# Nanobody interface with sporulation initiation phosphotransferase F

The target is sporulation initiation phosphotransferase F from Pirellulaceae, possibly a single domain of it.

Target sequence: MRNSEHPIMLITDDDRAFRETMAEVFARRGFEPILAANGDEAIHVAQGTTVHVALFDFHMPERTGLESISACRSLGINIPYILLTGGLDQAIATQAESVEVFSLLEKPVSIQIVTGVVKDAMASHYPWYEAGR

Starting nanobody, numbered sequentially along the chain: EVQLVESGGGLVQAGESLRLSCAASGSFYIFLTIGWYRQPPGKQREGVAAIKLFGDTEYAESVKGRFAISKANAKNTVYLQMNSLRPEDTAVYYCKVSGFGREYWGQGTQVTVSS

Predicted complex (target, then binder):
């Protein structure tokens, strides 16, 4: 399946307003956003669709963003993952490194920071991606 | 792209102090370790001091008690306070950040300590 002409981004957060805001932001920047409200939905999307980059919130009901990323990686879905957390401690940072997230961001975080990190992840992983679209 | 800019170097007399700064521009990453390295004239680059994300510090034996590494409230700036400088501290000082399988180096700032 060819995806070199448009980047597909998975956005996982149980906060609907945040998901929808991020979807609008990235759609304007040439991404095709796919939304998930929890880790189980995110894993299902990542298994059924080619996704190039994923944004996960850490604090979600049932399973954390890190548990969800770990599950995706065990399924062979080796894309850049970006983790957002409202409460960063040493355990979260250690776990994030062990599942090889591309980046860890501490909330509150500006739209400019999130978009910059996502673009960097795309540029470092996909030669066809042109940052600045 | 992360760009690191060191500043604060210069020429000082033995026994004086300098404070180096390392500012990360374009950086929005959380790094797990930030450190200072130095390359004395004609020698290989060596570690000087490091600070981890949650505050733990490490120092080379040759600088313990004289140098102190610290972070600014903004997580993108690190300082190296260098007290009781000696001629053997003369070197180009480099900032390095690392974490999540990546590392970045600054271009260096010269510190010269005259006897």
């Amino acid at each position: 399946m060819r995806n070199s002409e448009h980047p597909i981004m998975l956005i996982t957060d149980d906060d609907r307003a945040f998901r929808e805001t991020m979807a609008e932001v990235f759609a304007r920047r040439g991404f095709e956003p796919i939304l998930a409200a929890n880790g189980d939905e995110a894993i299902h999307v990542a298994q059924g669709t080619t996704v190039h980059v994923a944004l996960f919130d850490f604090h979600m009901p049932e399973r954390t963003g890190l548990e969800s990323i770990s599950a995706c990686r065990s399924l062979g879905i080796n894309i850049p993952y970006i983790l957002l957390t409202g409460g960063l401690d040493q355990a979260i940072a250690t776990q994030a490194e062990s599942v090889e997230v591309f980046s860890l961001l501490e909330k509150p975080v500006s739209i400019q920071i999130v978009t910059g990190v996502v673009k960097d992840a795309m540029a470092s992983h996909y030669p066809w991606y042109e940052a600045g679209r | 792209e992360v760009q690191l800019v060191e500043s604060g170097g210069g020429l000082v007399q033995a026994g004086e102090s300098l404070r180096l700064s390392c500012a990360a521009s374009g950086s929005f990453y959380i790094f797990l370790t930030i450190g200072w390295y130095r390359q004395p004239p004609g020698k290989q680059r060596e570690g000087v001091a490091a600070i981890k994300l949650f505050g733990d510090t490490e120092y080379a034996e040759s600088v313990k008690g004289r140098f102190a590494i610290s972070k600014a409230n903004a997580k993108n700036t690190v300082y190296l306070q260098m007290n009781s400088l000696r001629p053997e501290d003369t070197a180009v000082y480099y900032c390095k950040v690392s974490g999540f399988g990546r590392e970045y180096w600054g271009q260096g700032t010269q510190v010269t300590v005259s006897s």

All structures and outcomes here are computed predictions, and none comes from measurement.

## CDR1 and the target surface

When you put L32G into the binder, predicted affinity for the target falls sharply. Leu32 in CDR1 rests against Glu97 on a target helix, and with glycine there the binder has no reliable placement. Losing the side chain and loosening the backbone could both contribute.

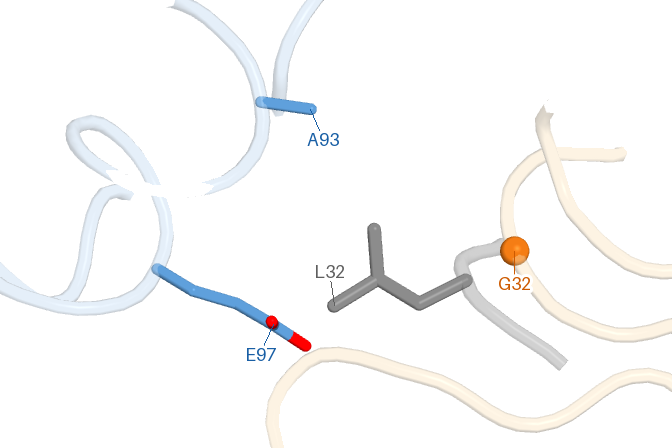
L32G beside target Ala93 and Glu97, with the old side chain gray, the new one orange and target residues blue. Dashes in these pictures mark polar contacts in a single prediction; the text counts only contacts that most of the models share.

With S27N, I30V and D56E introduced together, the modelled affinity rises. In CDR1, Ser27 has no stable contact, whereas Asn27 lies against target Gly116 and hydrogen-bonds to Asp120. Val30 keeps Ile30's packing on target Leu88 and Leu104, drops Leu105, and adds a backbone-to-backbone hydrogen bond with Leu104. CDR2 position 56 makes no lasting contact as either acid.

Elsewhere, the binder's Glu1 backbone gains a hydrogen bond to target Asp120 and its Arg102 gains one to Ser103, while its Tyr29 lets go of Val117 and Asp120. No single swap can be credited, and all three enter the working design.

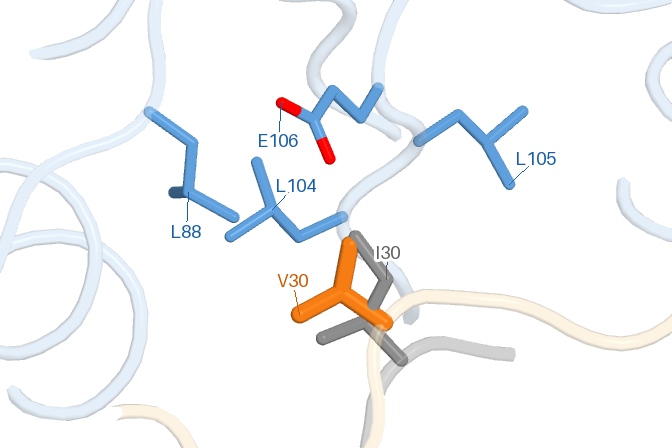
I30V with target Leu88, Leu104, Leu105 and Glu106.

## Contacts along the target's strand and loops

In the R102K mutant, predicted recognition is poorer than in the working design. The binder's Arg102, in CDR3, lies against target Phe102 and hydrogen-bonds to its backbone and to Ser103. Lysine keeps both Phe102 contacts but loses Ser103, while binder Tyr29 returns to Val117 and Asp120. Arginine's broad guanidinium probably bridges the two target residues better than a single amine.

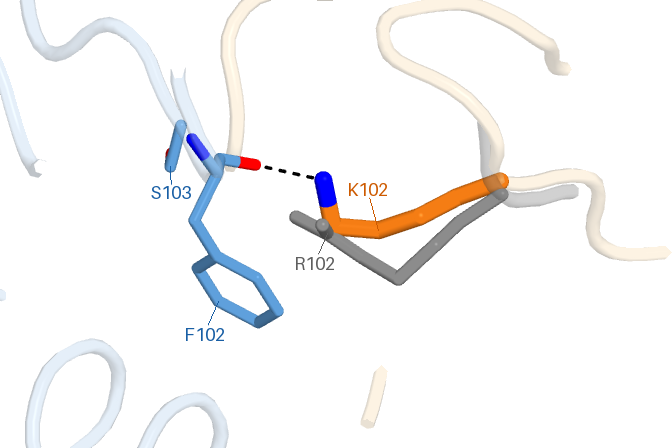
R102K with target Phe102 and Ser103.

Computationally, the binder carrying L53V binds less well than the working design. Leu53 in CDR2 touches Leu88 in a target loop, but valine makes no consistent contact. The shorter side chain seems unable to reach this hydrophobic partner.

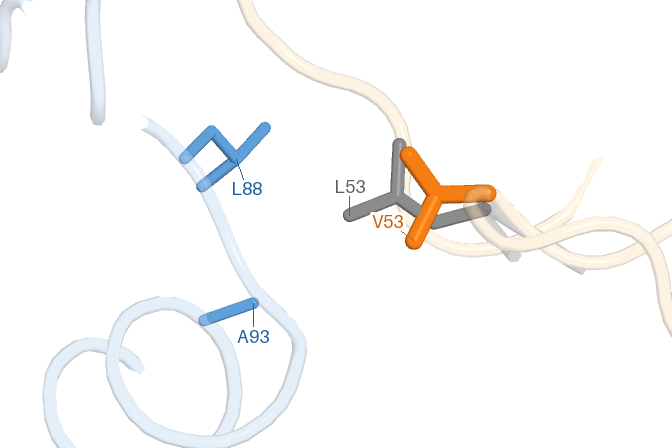
L53V with target Leu88 and Ala93.

Putting Y29A into the binder lowers its predicted affinity. Tyr29 in CDR1 sits on Ser103 of the target strand, whereas alanine only grazes Ser103, Leu104 and Leu105. A methyl group likely covers too little of this surface.

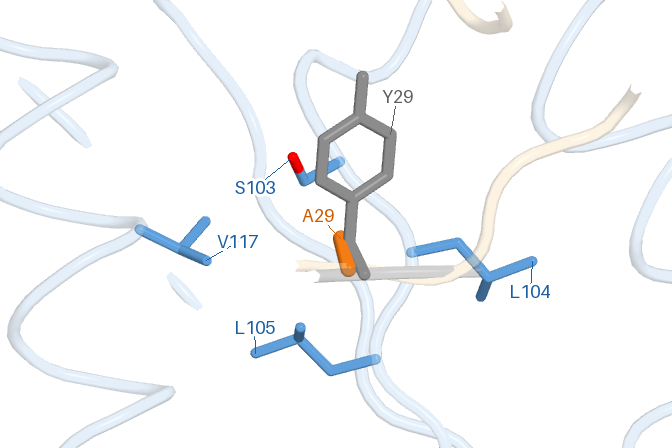
Y29A with target Ser103, Leu104, Leu105 and Val117.

## Around the target's Gln90–Glu97 helix

With F100Y introduced, computed affinity drops steeply. Phe100 in CDR3 nestles among target Ala96, Glu97, Val101 and Leu104, and tyrosine touches the same residues. The contacts alone do not explain the loss, though a hydroxyl may be costly to bury in this largely nonpolar site.

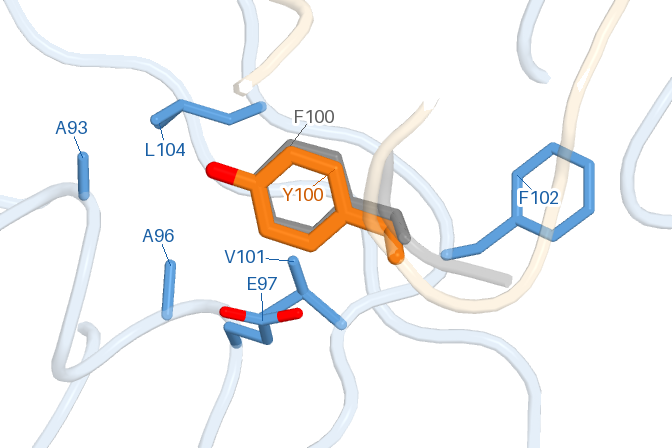
F100Y with target Ala93, Ala96, Glu97, Val101, Phe102 and Leu104.

The F54W mutant is predicted to recognize the target far less well than the working design. Phe54 in CDR2 covers target Leu88, Asp89 and Gln90. Tryptophan trades Asp89 for Ala93, and the binder shifts.

Binder Tyr29 now packs against Leu105 and Ile113 instead of Ser103, though its backbone gains a hydrogen bond to Ser103. The binder also loses Asn27's packing on Gly116 and Glu1's bond to Asp120. The larger ring may fit only by disturbing distant contacts.

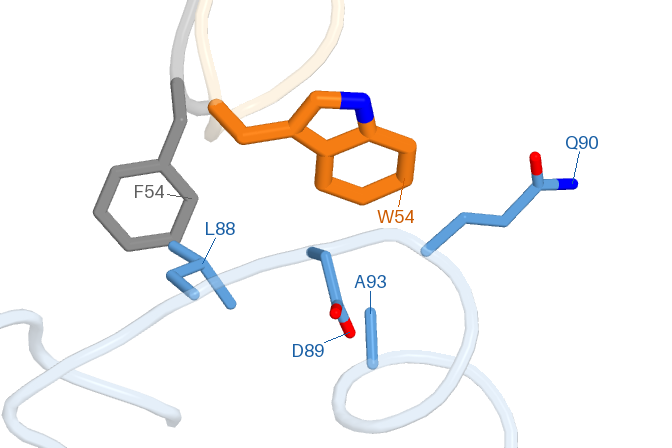
F54W with target Leu88, Asp89, Gln90 and Ala93, the old binder overlaid on the new pose.

In the model, the binder carrying F54L compares very unfavorably with the working design. Leucine retains only target Gln90, giving up Leu88 and Asp89. Taken with tryptophan, this suggests that the site suits the size and flat shape of a phenyl ring.

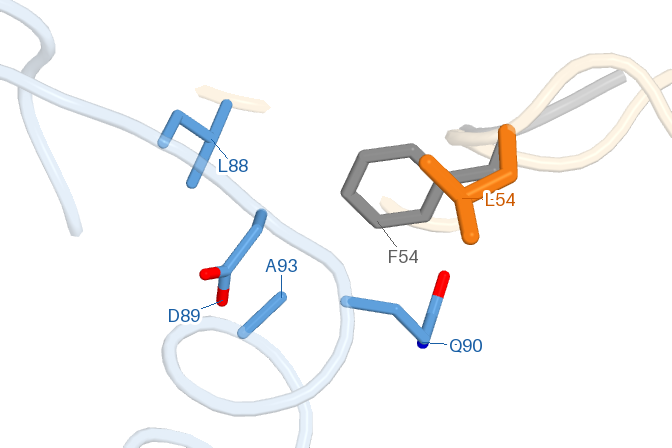
F54L with target Leu88, Asp89, Gln90 and Ala93.

## The base of CDR1 and the CDR3 edge

When you put I34Q into the binder, predicted affinity rises. Neither residue at this CDR1 position holds a contact with the target, but binder Val30 gains packing against Leu105. The effect may be indirect, through how the loop sits, and the contacts do not settle it. Gln34 joins the working design.

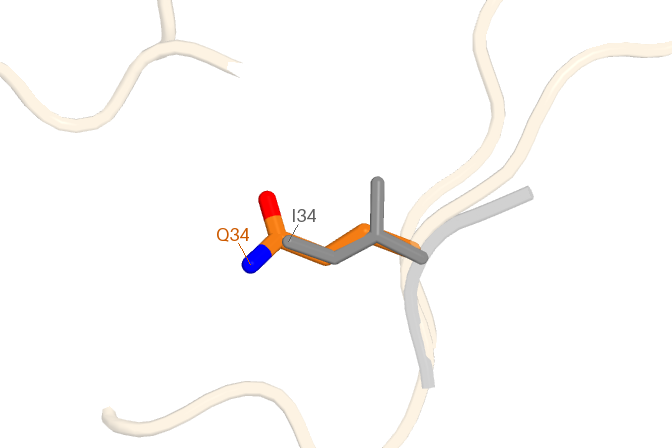
I34Q, with no target residue close enough to draw.

With R102Y introduced, modelled affinity falls sharply. The complex no longer takes a dependable pose, so nothing can be said to replace arginine's bonds to target Phe102 and Ser103. As with lysine, the likely reading is that this spot favors arginine's reach and multiple hydrogen-bond donors.

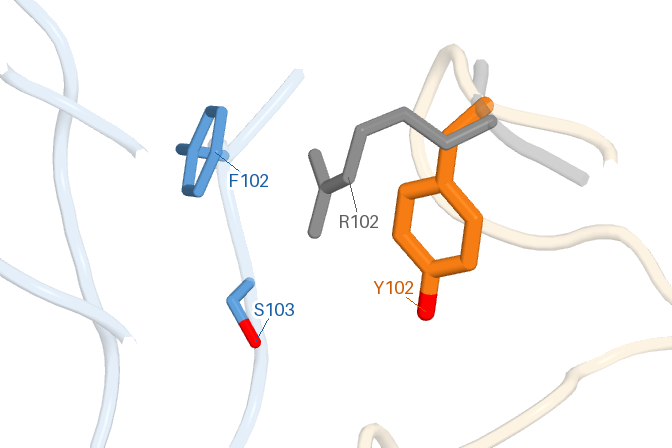
R102Y with target Phe102 and Ser103.

## CDR1 against the target's Ile113–Asp120 helix

In the G26S mutant, predicted recognition is much poorer than in the working design. Binder Gly26 just brushes target Ile113, and serine makes no steady contact. Neighboring Asn27 loses its packing on Gly116 and its hydrogen bonds to the Gly116 backbone and Asp120. Glycine may permit a backbone shape that positions Asn27.

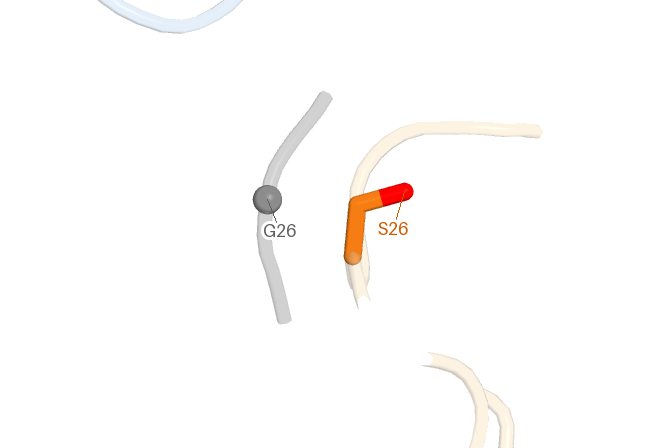
G26S, with no target residue close enough to draw.

Computationally, the binder carrying G26K binds far less well than the working design. Lysine forms a salt bridge with target Asp120, binder Phe28 and Tyr29 reach Val117, and Tyr29 also bonds to Asp120. However, Asn27 leaves Gly116 and Glu1 loses Asp120. Both swaps at position 26 dislodge Asn27 from Gly116, which apparently outweighs a new charge pair.

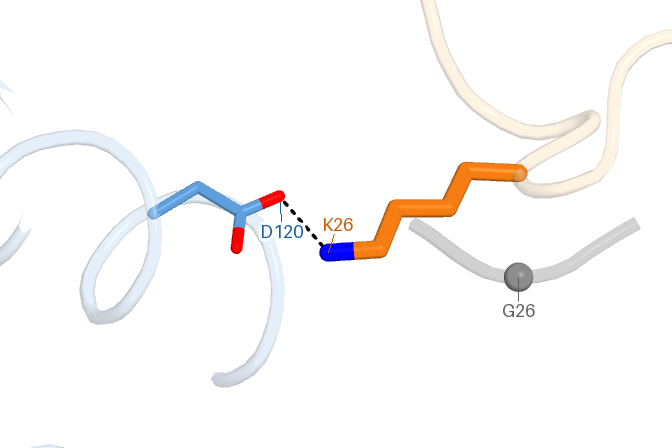
G26K with target Asp120.

Putting N27M into the binder greatly lowers its predicted affinity. Asn27 lies against target Gly116 and Val117 and hydrogen-bonds to the Gly116 backbone and Asp120. Methionine cannot donate those bonds and finds no lasting contact. The binder's Glu1–Asp120 and Arg102–Ser103 bonds to the target also go, although Tyr29 regains Val117 and Asp120. A compact amide appears to suit this helix face.

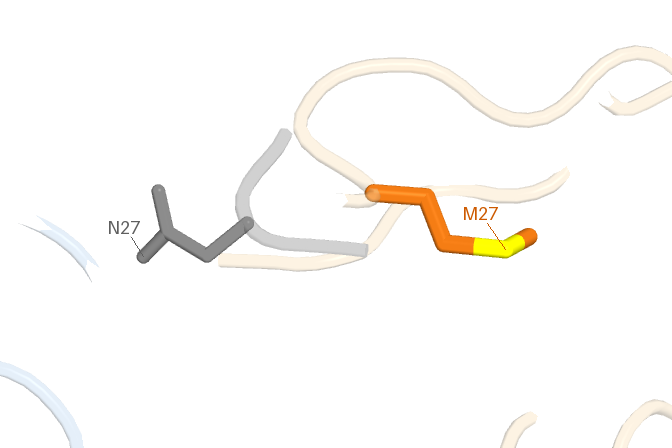
N27M, the old binder overlaid on the new pose, with no target residue close enough to draw.

With F28L introduced, computed affinity rises. Binder Phe28 presses against target Ile113, while leucine only lightly touches Ile113 and Leu105. Lighter contact does not itself explain the gain, but a smaller side chain may let the loop settle more easily. Leu28 is carried into the working design.

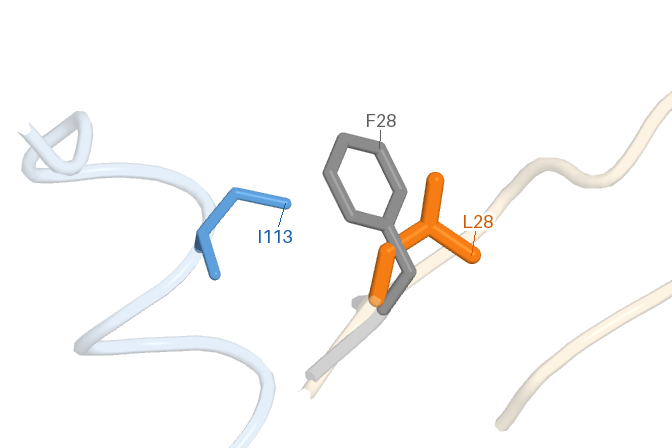
F28L with target Ile113.

In the L28Y mutant, predicted recognition is poorer than in the working design. Tyrosine restores firm packing on target Ile113, much as phenylalanine had. Both rings trail leucine, suggesting that aromatic bulk here costs more than its contact returns.

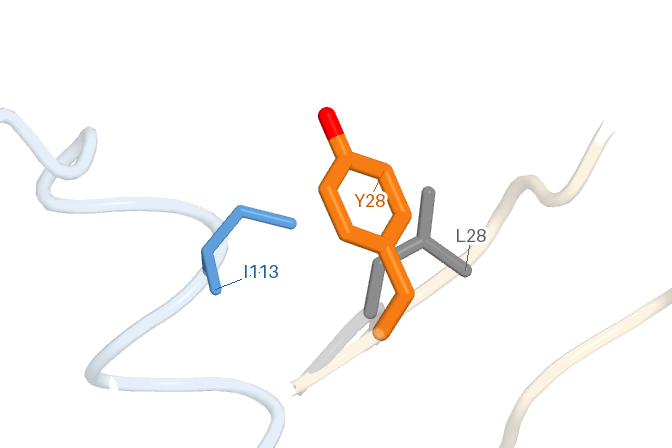
L28Y with target Ile113.

## The central contacts of the CDR loops

In the model, the binder carrying Y29F, V30A and F54W compares very unfavorably with the working design. Phe29 gives up tyrosine's packing on target Ser103 and only skims Leu104 and Leu105. Ala30 loses valine's packing on Leu88, Leu104 and Leu105, and its backbone bonds to Ser103 instead of Leu104. Trp54 trades Leu88 for Ala93.

Binder Phe100 gains target Phe102 and Ser103, but Asn27 leaves Gly116 and Glu1 loses Asp120. F54W was very costly alone in an earlier working design, so the other two swaps cannot be judged separately.

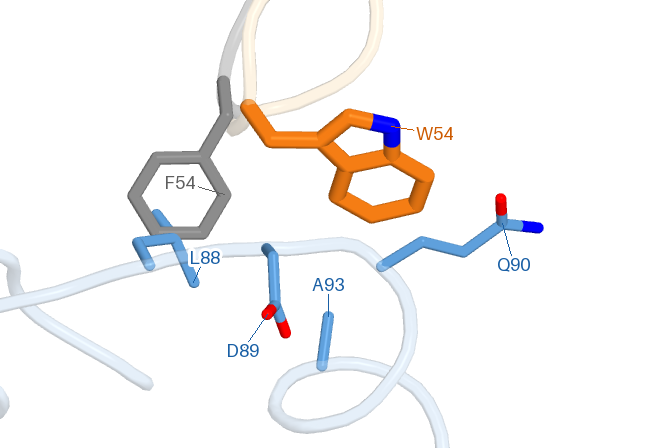
F54W in the triple mutant with target Leu88, Asp89, Gln90 and Ala93, the old binder overlaid on the new pose.

When you put F100S into the binder, predicted affinity falls steeply. Serine removes the ring that sits among target Ala96, Glu97, Val101 and Leu104, and the binder's placement becomes uncertain. Together with the tyrosine result, this points to a site that needs bulk without a polar tip.

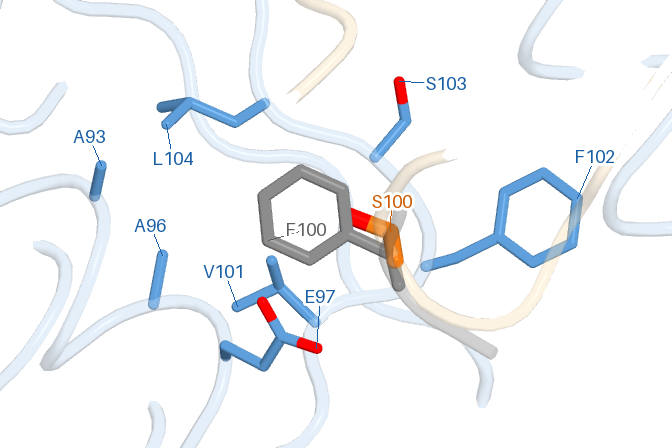
F100S with target Ala93, Ala96, Glu97, Val101, Phe102, Ser103 and Leu104.

## The complex and its preferences

The best design overall carries S27N, F28L, I30V, I34Q and D56E. It is predicted to bind far better than the starting nanobody, with a confidently modelled interface.

Final sequence: EVQLVESGGGLVQAGESLRLSCAASGNLYVFLTQGWYRQPPGKQREGVAAIKLFGETEYAESVKGRFAISKANAKNTVYLQMNSLRPEDTAVYYCKVSGFGREYWGQGTQVTVSS

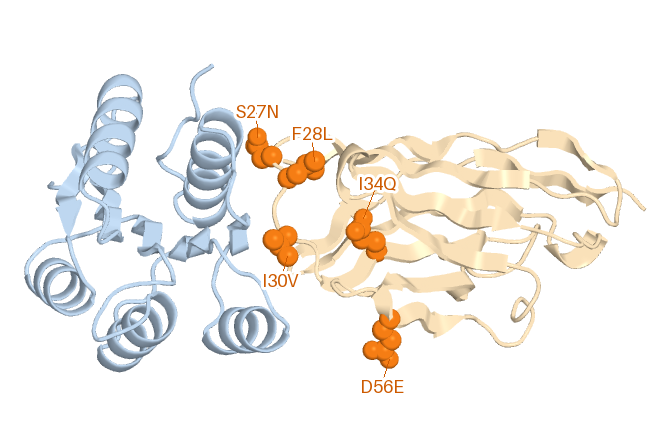
The whole final complex, with the target pale blue, the binder pale orange and side chains that differ from the start as orange spheres.

The predictions favor phenylalanine at two binder positions: 100, among target Ala96, Glu97, Val101 and Leu104, and 54, over Leu88, Asp89 and Gln90. Around these, they favor leucines at 32 and 53, reaching target Glu97 and Leu88. Along the target strand, binder Tyr29 covers Ser103, while Val30 packs among the leucines and pairs its backbone with Leu104.

The favored polar anchors are binder Arg102, bridging target Phe102 and Ser103, and binder Asn27, bonding to Gly116 and Asp120 with glycine before it. Leucine is preferred to an aromatic ring at binder position 28, and glutamine to isoleucine at 34.

The predictions argue against resizing either phenylalanine, adding a hydroxyl at 100, trimming positions 29, 32 or 53, and replacing Gly26, Asn27 or Arg102 in the binder. Even a new salt bridge is unfavorable here when it comes at the cost of Asn27's hold on the target helix.